# Side-chain swaps in a minibinder against a DUF3247 protein

The target was a DUF3247 domain-containing protein.

Target sequence: MTQTAERVCISDAEIAHLEMLVTQLPDQARVELVLDDDSTMVGTVAVRPTVQTFIDPAGQEGVNGLLRIDDAADPSQLRWIWLDRIREVRRLDPVR

Starting minibinder: SNRELRELLDSGDFGYIMIKAQEALDKKGNLNEKKVVKAAKKIFKKKEPSKEMMMGVILEIFRELGLKDEKQARRILKNTIKAMAQ

All structures and effects on binding were computed from a model's assessment of the interface, not measured.

## 1. M18→R

Binder M18, in helix 2, lay against the target's W80. Arginine here was predicted to impair binding severely, and the starting design was kept. The mutant could not be placed reliably on the target, perhaps because a charged tip suited this aromatic contact less well than nonpolar methionine.

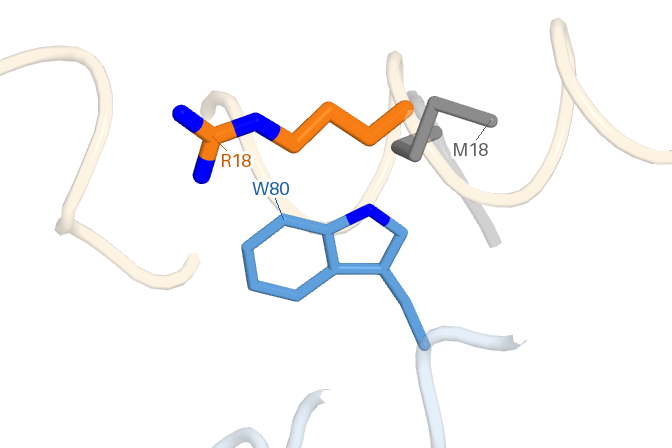
M18→R beside target W80, with the old side chain in gray, the new one in orange and the target in blue. In every panel, a dashed line is a polar contact in that particular model; the description keeps to bonds found in a majority of the models.

## 2. I19→R

One position along helix 2, I19 nestled among target L66, W80, I81 and W82. The swap to arginine was predicted to diminish binding sharply and was dropped. No dependable complex emerged, probably because a long, charged side chain fitted poorly into this hydrophobic patch.

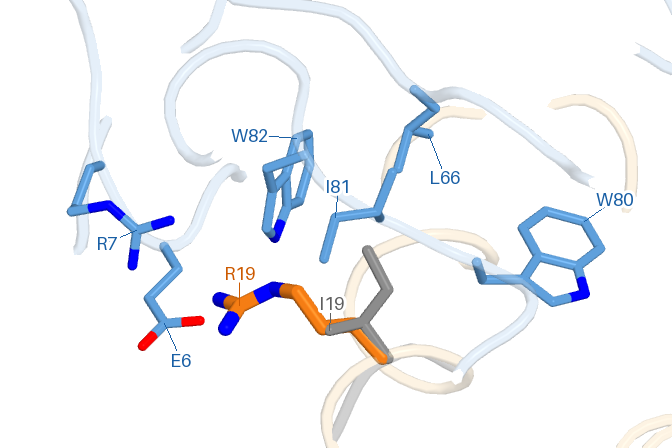
I19→R laid onto the earlier design's pose, with target E6, R7, L66, W80, I81 and W82.

## 3. K20→R

K20 in helix 2 formed a salt bridge with target E6. Although arginine preserved the charge, it was predicted to impair binding greatly, so lysine stayed. The binder's placement became uncertain, leaving no contacts to interpret. Arginine's broad, flat tip may not have matched the geometry of the bridge.

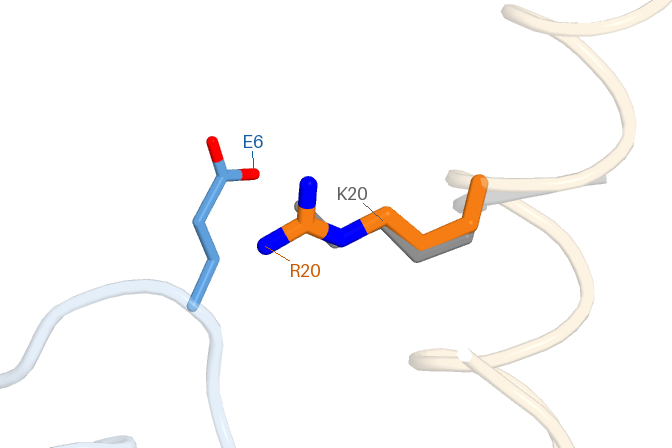
K20→R next to target E6.

## 4. I19→Y

Tyrosine replaced I19, the helix 2 residue resting on target L66, W80, I81 and W82. Predicted binding diminished steeply, and the swap was discarded. The model found no convincing way to seat this mutant. Since tyrosine is uncharged, bulk or polarity may have been enough to disturb the patch.

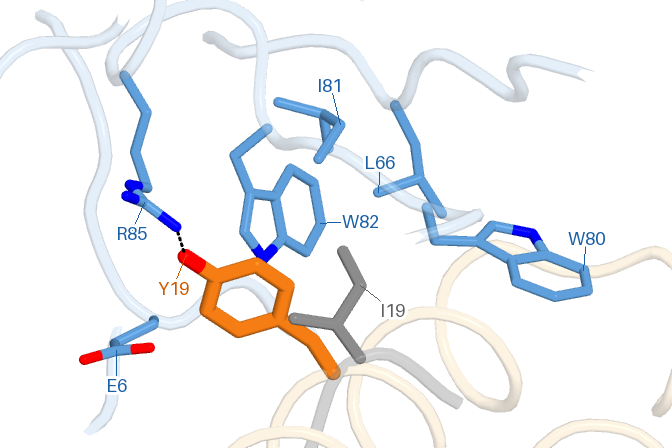
I19→Y among target E6, L66, W80, I81, W82 and R85.

## 5. G12→V

G12, in helix 2, made a backbone hydrogen bond to target Q3. Valine was predicted to impair binding heavily, leaving the start as the best design so far. The modelled arrangement was unreliable. Glycine lets a backbone approach its partner closely, and a branched side chain plausibly got in the way.

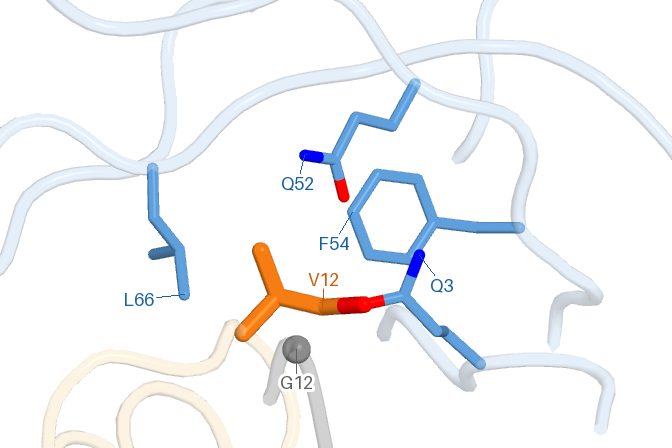
G12→V with target Q3, Q52, F54 and L66.

## 6. K42→L

In helix 3, K42 leaned on target P57. Leucine was predicted to boost binding greatly, and this mutant became the best design so far. L42 only grazed target T4 and P57, while binder K46 gained a contact with target M1. Leucine's own contacts hardly explained so large a gain. Removing a charge from this lysine-rich helix may have helped it settle against the target's N-terminal stretch.

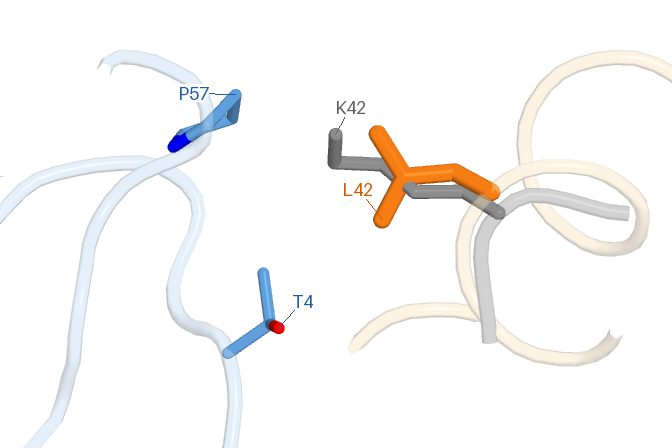
K42→L near target T4 and P57.

## 7. E64→G

In the best design so far, E64 of helix 4 just brushed target Q77, L78 and W80. Glycine was predicted to leave binding essentially unchanged and was not adopted. G64 still skimmed target Q77 and L78, and the result suggested that the glutamate side chain had offered little net benefit.

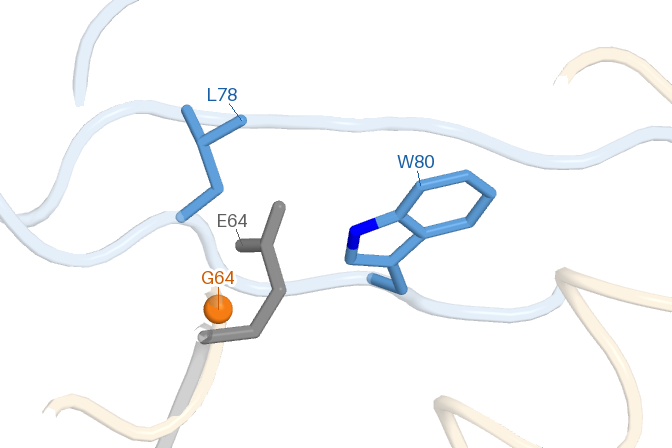
E64→G beside target L78 and W80.

## 8. Q22→W

Q22, in helix 2, lay against target W80 and hydrogen-bonded to its backbone. The prediction for tryptophan was badly impaired binding, so glutamine remained. No trustworthy complex was obtained. The large ring probably could not reproduce the slender amide's bond to the target strand.

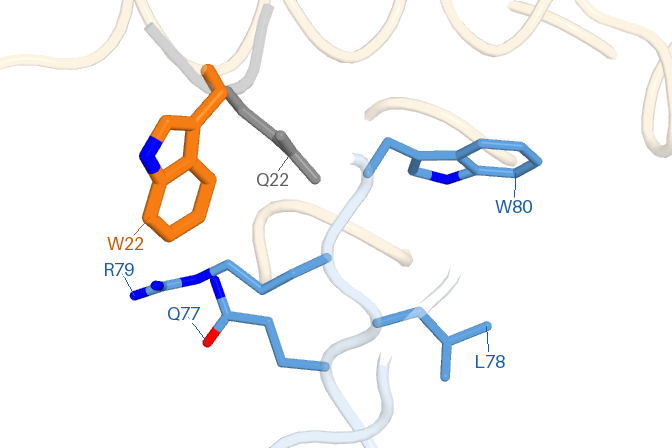
Q22→W with target Q77, L78, R79 and W80.

## 9. Q22→M

Methionine, closer to glutamine in size, took the place of Q22, which both touched target W80 and bonded to its backbone. This too was predicted to diminish binding sharply and was set aside. The binder again lacked a well-defined position. Together, the two swaps pointed to the hydrogen bond, beyond size alone, as glutamine's likely contribution.

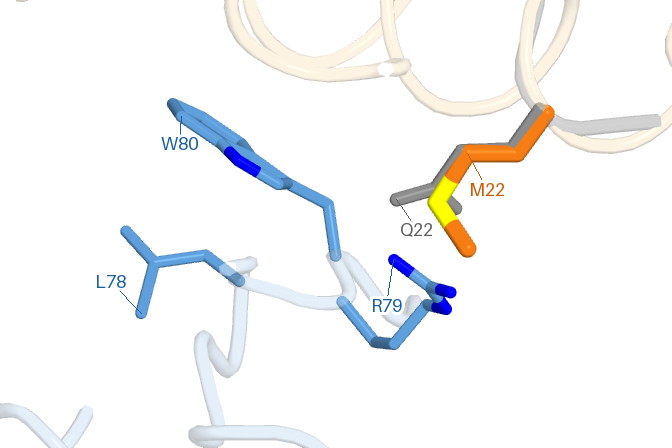
Q22→M laid onto the earlier design's pose, with target L78, R79 and W80.

## 10. I19→V

Binder I19, now in contact with target W80, I81 and W82, was shortened to valine. Predicted binding held about steady, and isoleucine was retained. V19 kept target W80 and W82 but lost I81, and binder Y16 lost its contact with target W82. A compact, branched hydrophobic residue apparently preserved the packing that mattered.

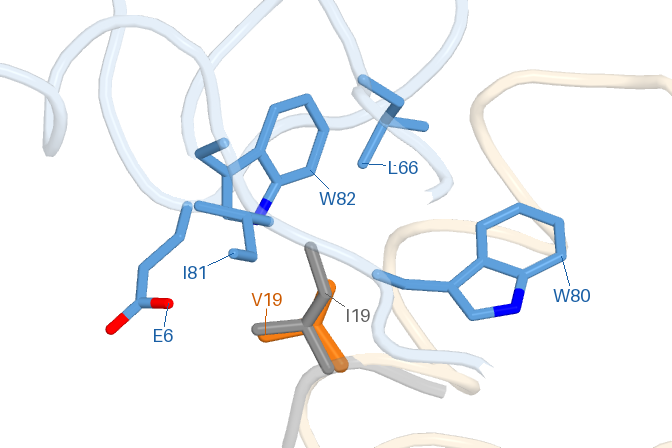
I19→V among target E6, L66, W80, I81 and W82.

## 11. M18→V/Q22→Y

M18 and Q22 of helix 2 both touched target W80, with Q22 also bonding to its backbone. Swapping them for valine and tyrosine was predicted to impair binding severely, and neither swap was kept. The complex could not be modelled with confidence. Losing glutamine would fit the earlier results at position 22, but valine's share could not be separated.

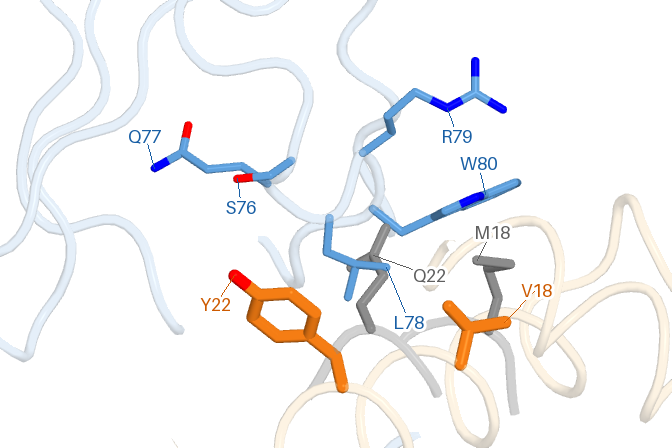
M18→V/Q22→Y with target S76, Q77, L78, R79 and W80.

## 12. I19→K

Lysine was substituted for binder I19, which sat against target W80, I81 and W82. Binding was predicted to diminish drastically, so the swap went no further. No reliable placement was found. As with arginine and tyrosine, a longer side chain with a polar end seemed ill suited to a patch that accepted isoleucine and valine.

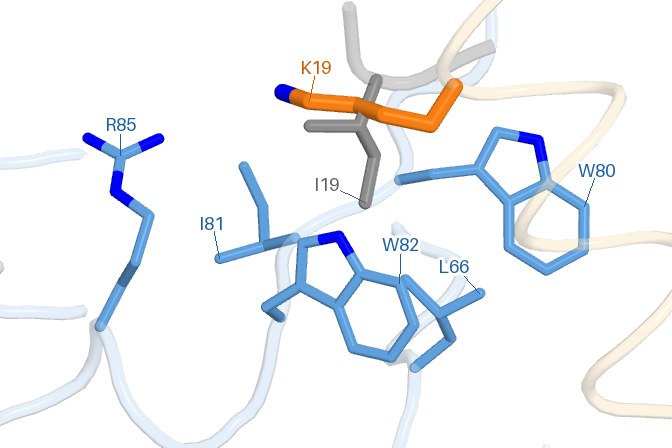
I19→K among target L66, W80, I81, W82 and R85.

## 13. G15→V/L42→V

G15 in helix 2 lightly touched target L66 and W80, as L42 in helix 3 did target T4 and P57. Valine at both sites was predicted to impair binding greatly, and the pair was dropped. The binder's position was left in doubt. Crowding at position 15 was plausible, but so was a cost at position 42, since valine favors helices less than leucine does.

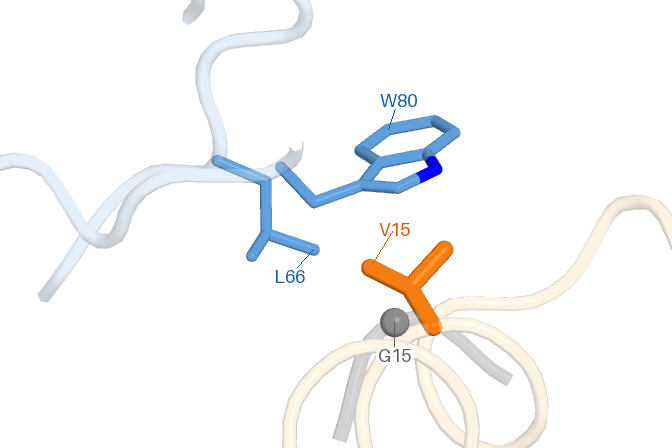
G15→V beside target L66 and W80.

## 14. D13→E

D13, in helix 2, rested on target Q3 and hydrogen-bonded to the backbone of target T4. Lengthening it to glutamate was predicted to diminish binding steeply, so aspartate stayed. E13 still touched target Q3 but lost the hydrogen bond, and binder K46 lost its contact with target M1. The extra methylene probably carried the carboxylate out of bonding position.

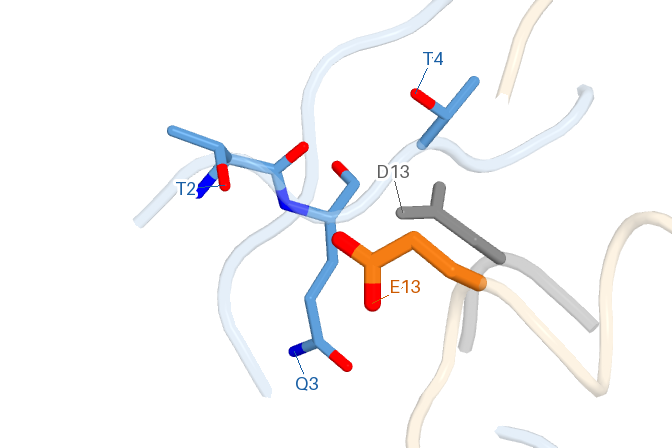
D13→E with target T2, Q3 and T4.

## 15. E64→Q

E64 of helix 4, in glancing contact with target Q77, L78 and W80, became glutamine. The swap was predicted to improve binding and joined K42→L in the best design so far. Q64 formed a hydrogen bond to target W80. Glycine had also removed the charge, without benefit, so the new bond was the likelier cause. Unlike a carboxylate, an amide can donate hydrogen bonds as well as accept them.

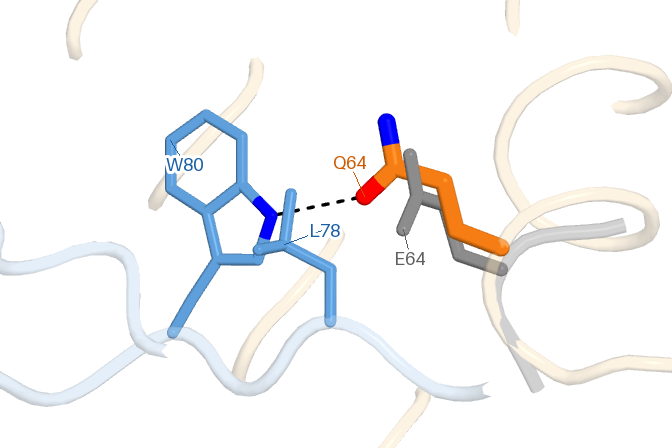
E64→Q beside target L78 and W80.

## 16. K47→R/M53→V

Neither K47 in helix 3 nor M53 in helix 4 touched the target consistently. Changed together to arginine and valine, they were predicted to boost binding, and both swaps were carried forward. The new residues made no lasting target contact either, so the contacts did not explain the gain, and neither swap could be credited alone.

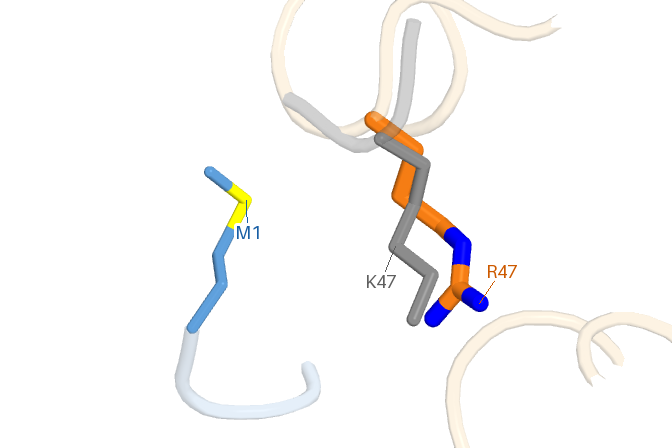
K47→R with target M1.

## 17. Y16→W/I43→V

Y16 in helix 2 spread across target T4, A5, E6 and W82, while I43 in helix 3 met target T4. The combination of tryptophan and valine was predicted to impair binding severely and was not kept. W16 held on to target T4, A5 and E6 but lost W82, V43 had no stable target contact, and binder R47 picked up target M1. Lost packing was a plausible cause, though the cost could not be assigned to either swap.

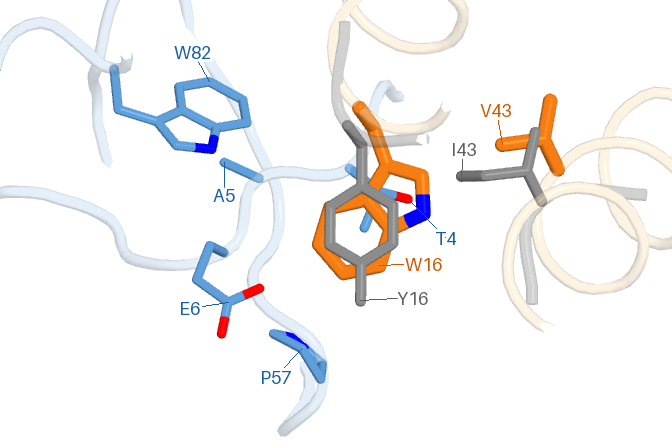
Y16→W/I43→V with target T4, A5, E6, P57 and W82.

## The best design overall

Mutant 16, carrying K42→L/K47→R/M53→V/E64→Q, ranked highest and was predicted to improve binding greatly over the start.

Final sequence: SNRELRELLDSGDFGYIMIKAQEALDKKGNLNEKKVVKAAKLIFKKREPSKEVMMGVILEIFRQLGLKDEKQARRILKNTIKAMAQ

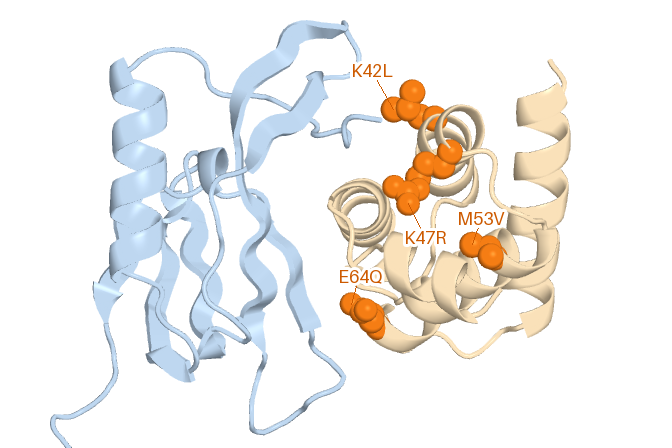
The whole final complex, with the target in pale blue, the binder in pale orange and the side chains that differ from the start as orange spheres.

## What this target wants from a binder

The predictions favored a binder whose helix 2 spanned the target's strand around W80 and its N-terminal loop. Against the strand, they favored hydrophobic binder residues: F14, M18 and a compact isoleucine or valine at 19. Glutamines at binder positions 22 and 64 added hydrogen bonds to target W80.

Along the loop, the favored binder kept G12 and D13 for hydrogen bonds to target Q3 and T4, K20 for the salt bridge to target E6, and Y16 and I43 for packing. Binder K46 engaged target M1, T2 and T4, though, like F14, it was never varied. Leucine was preferred to lysine at binder position 42, and R47 and V53 were favored as a pair.

In the binder, the predictions argued against arginine at 18, charged or bulky polar residues at 19, replacing the amide at 22 and adding bulk at 12 or possibly 15. Even the charge-preserving D13→E and K20→R were strongly disfavored, suggesting that these polar contacts depended on length and shape as well as charge.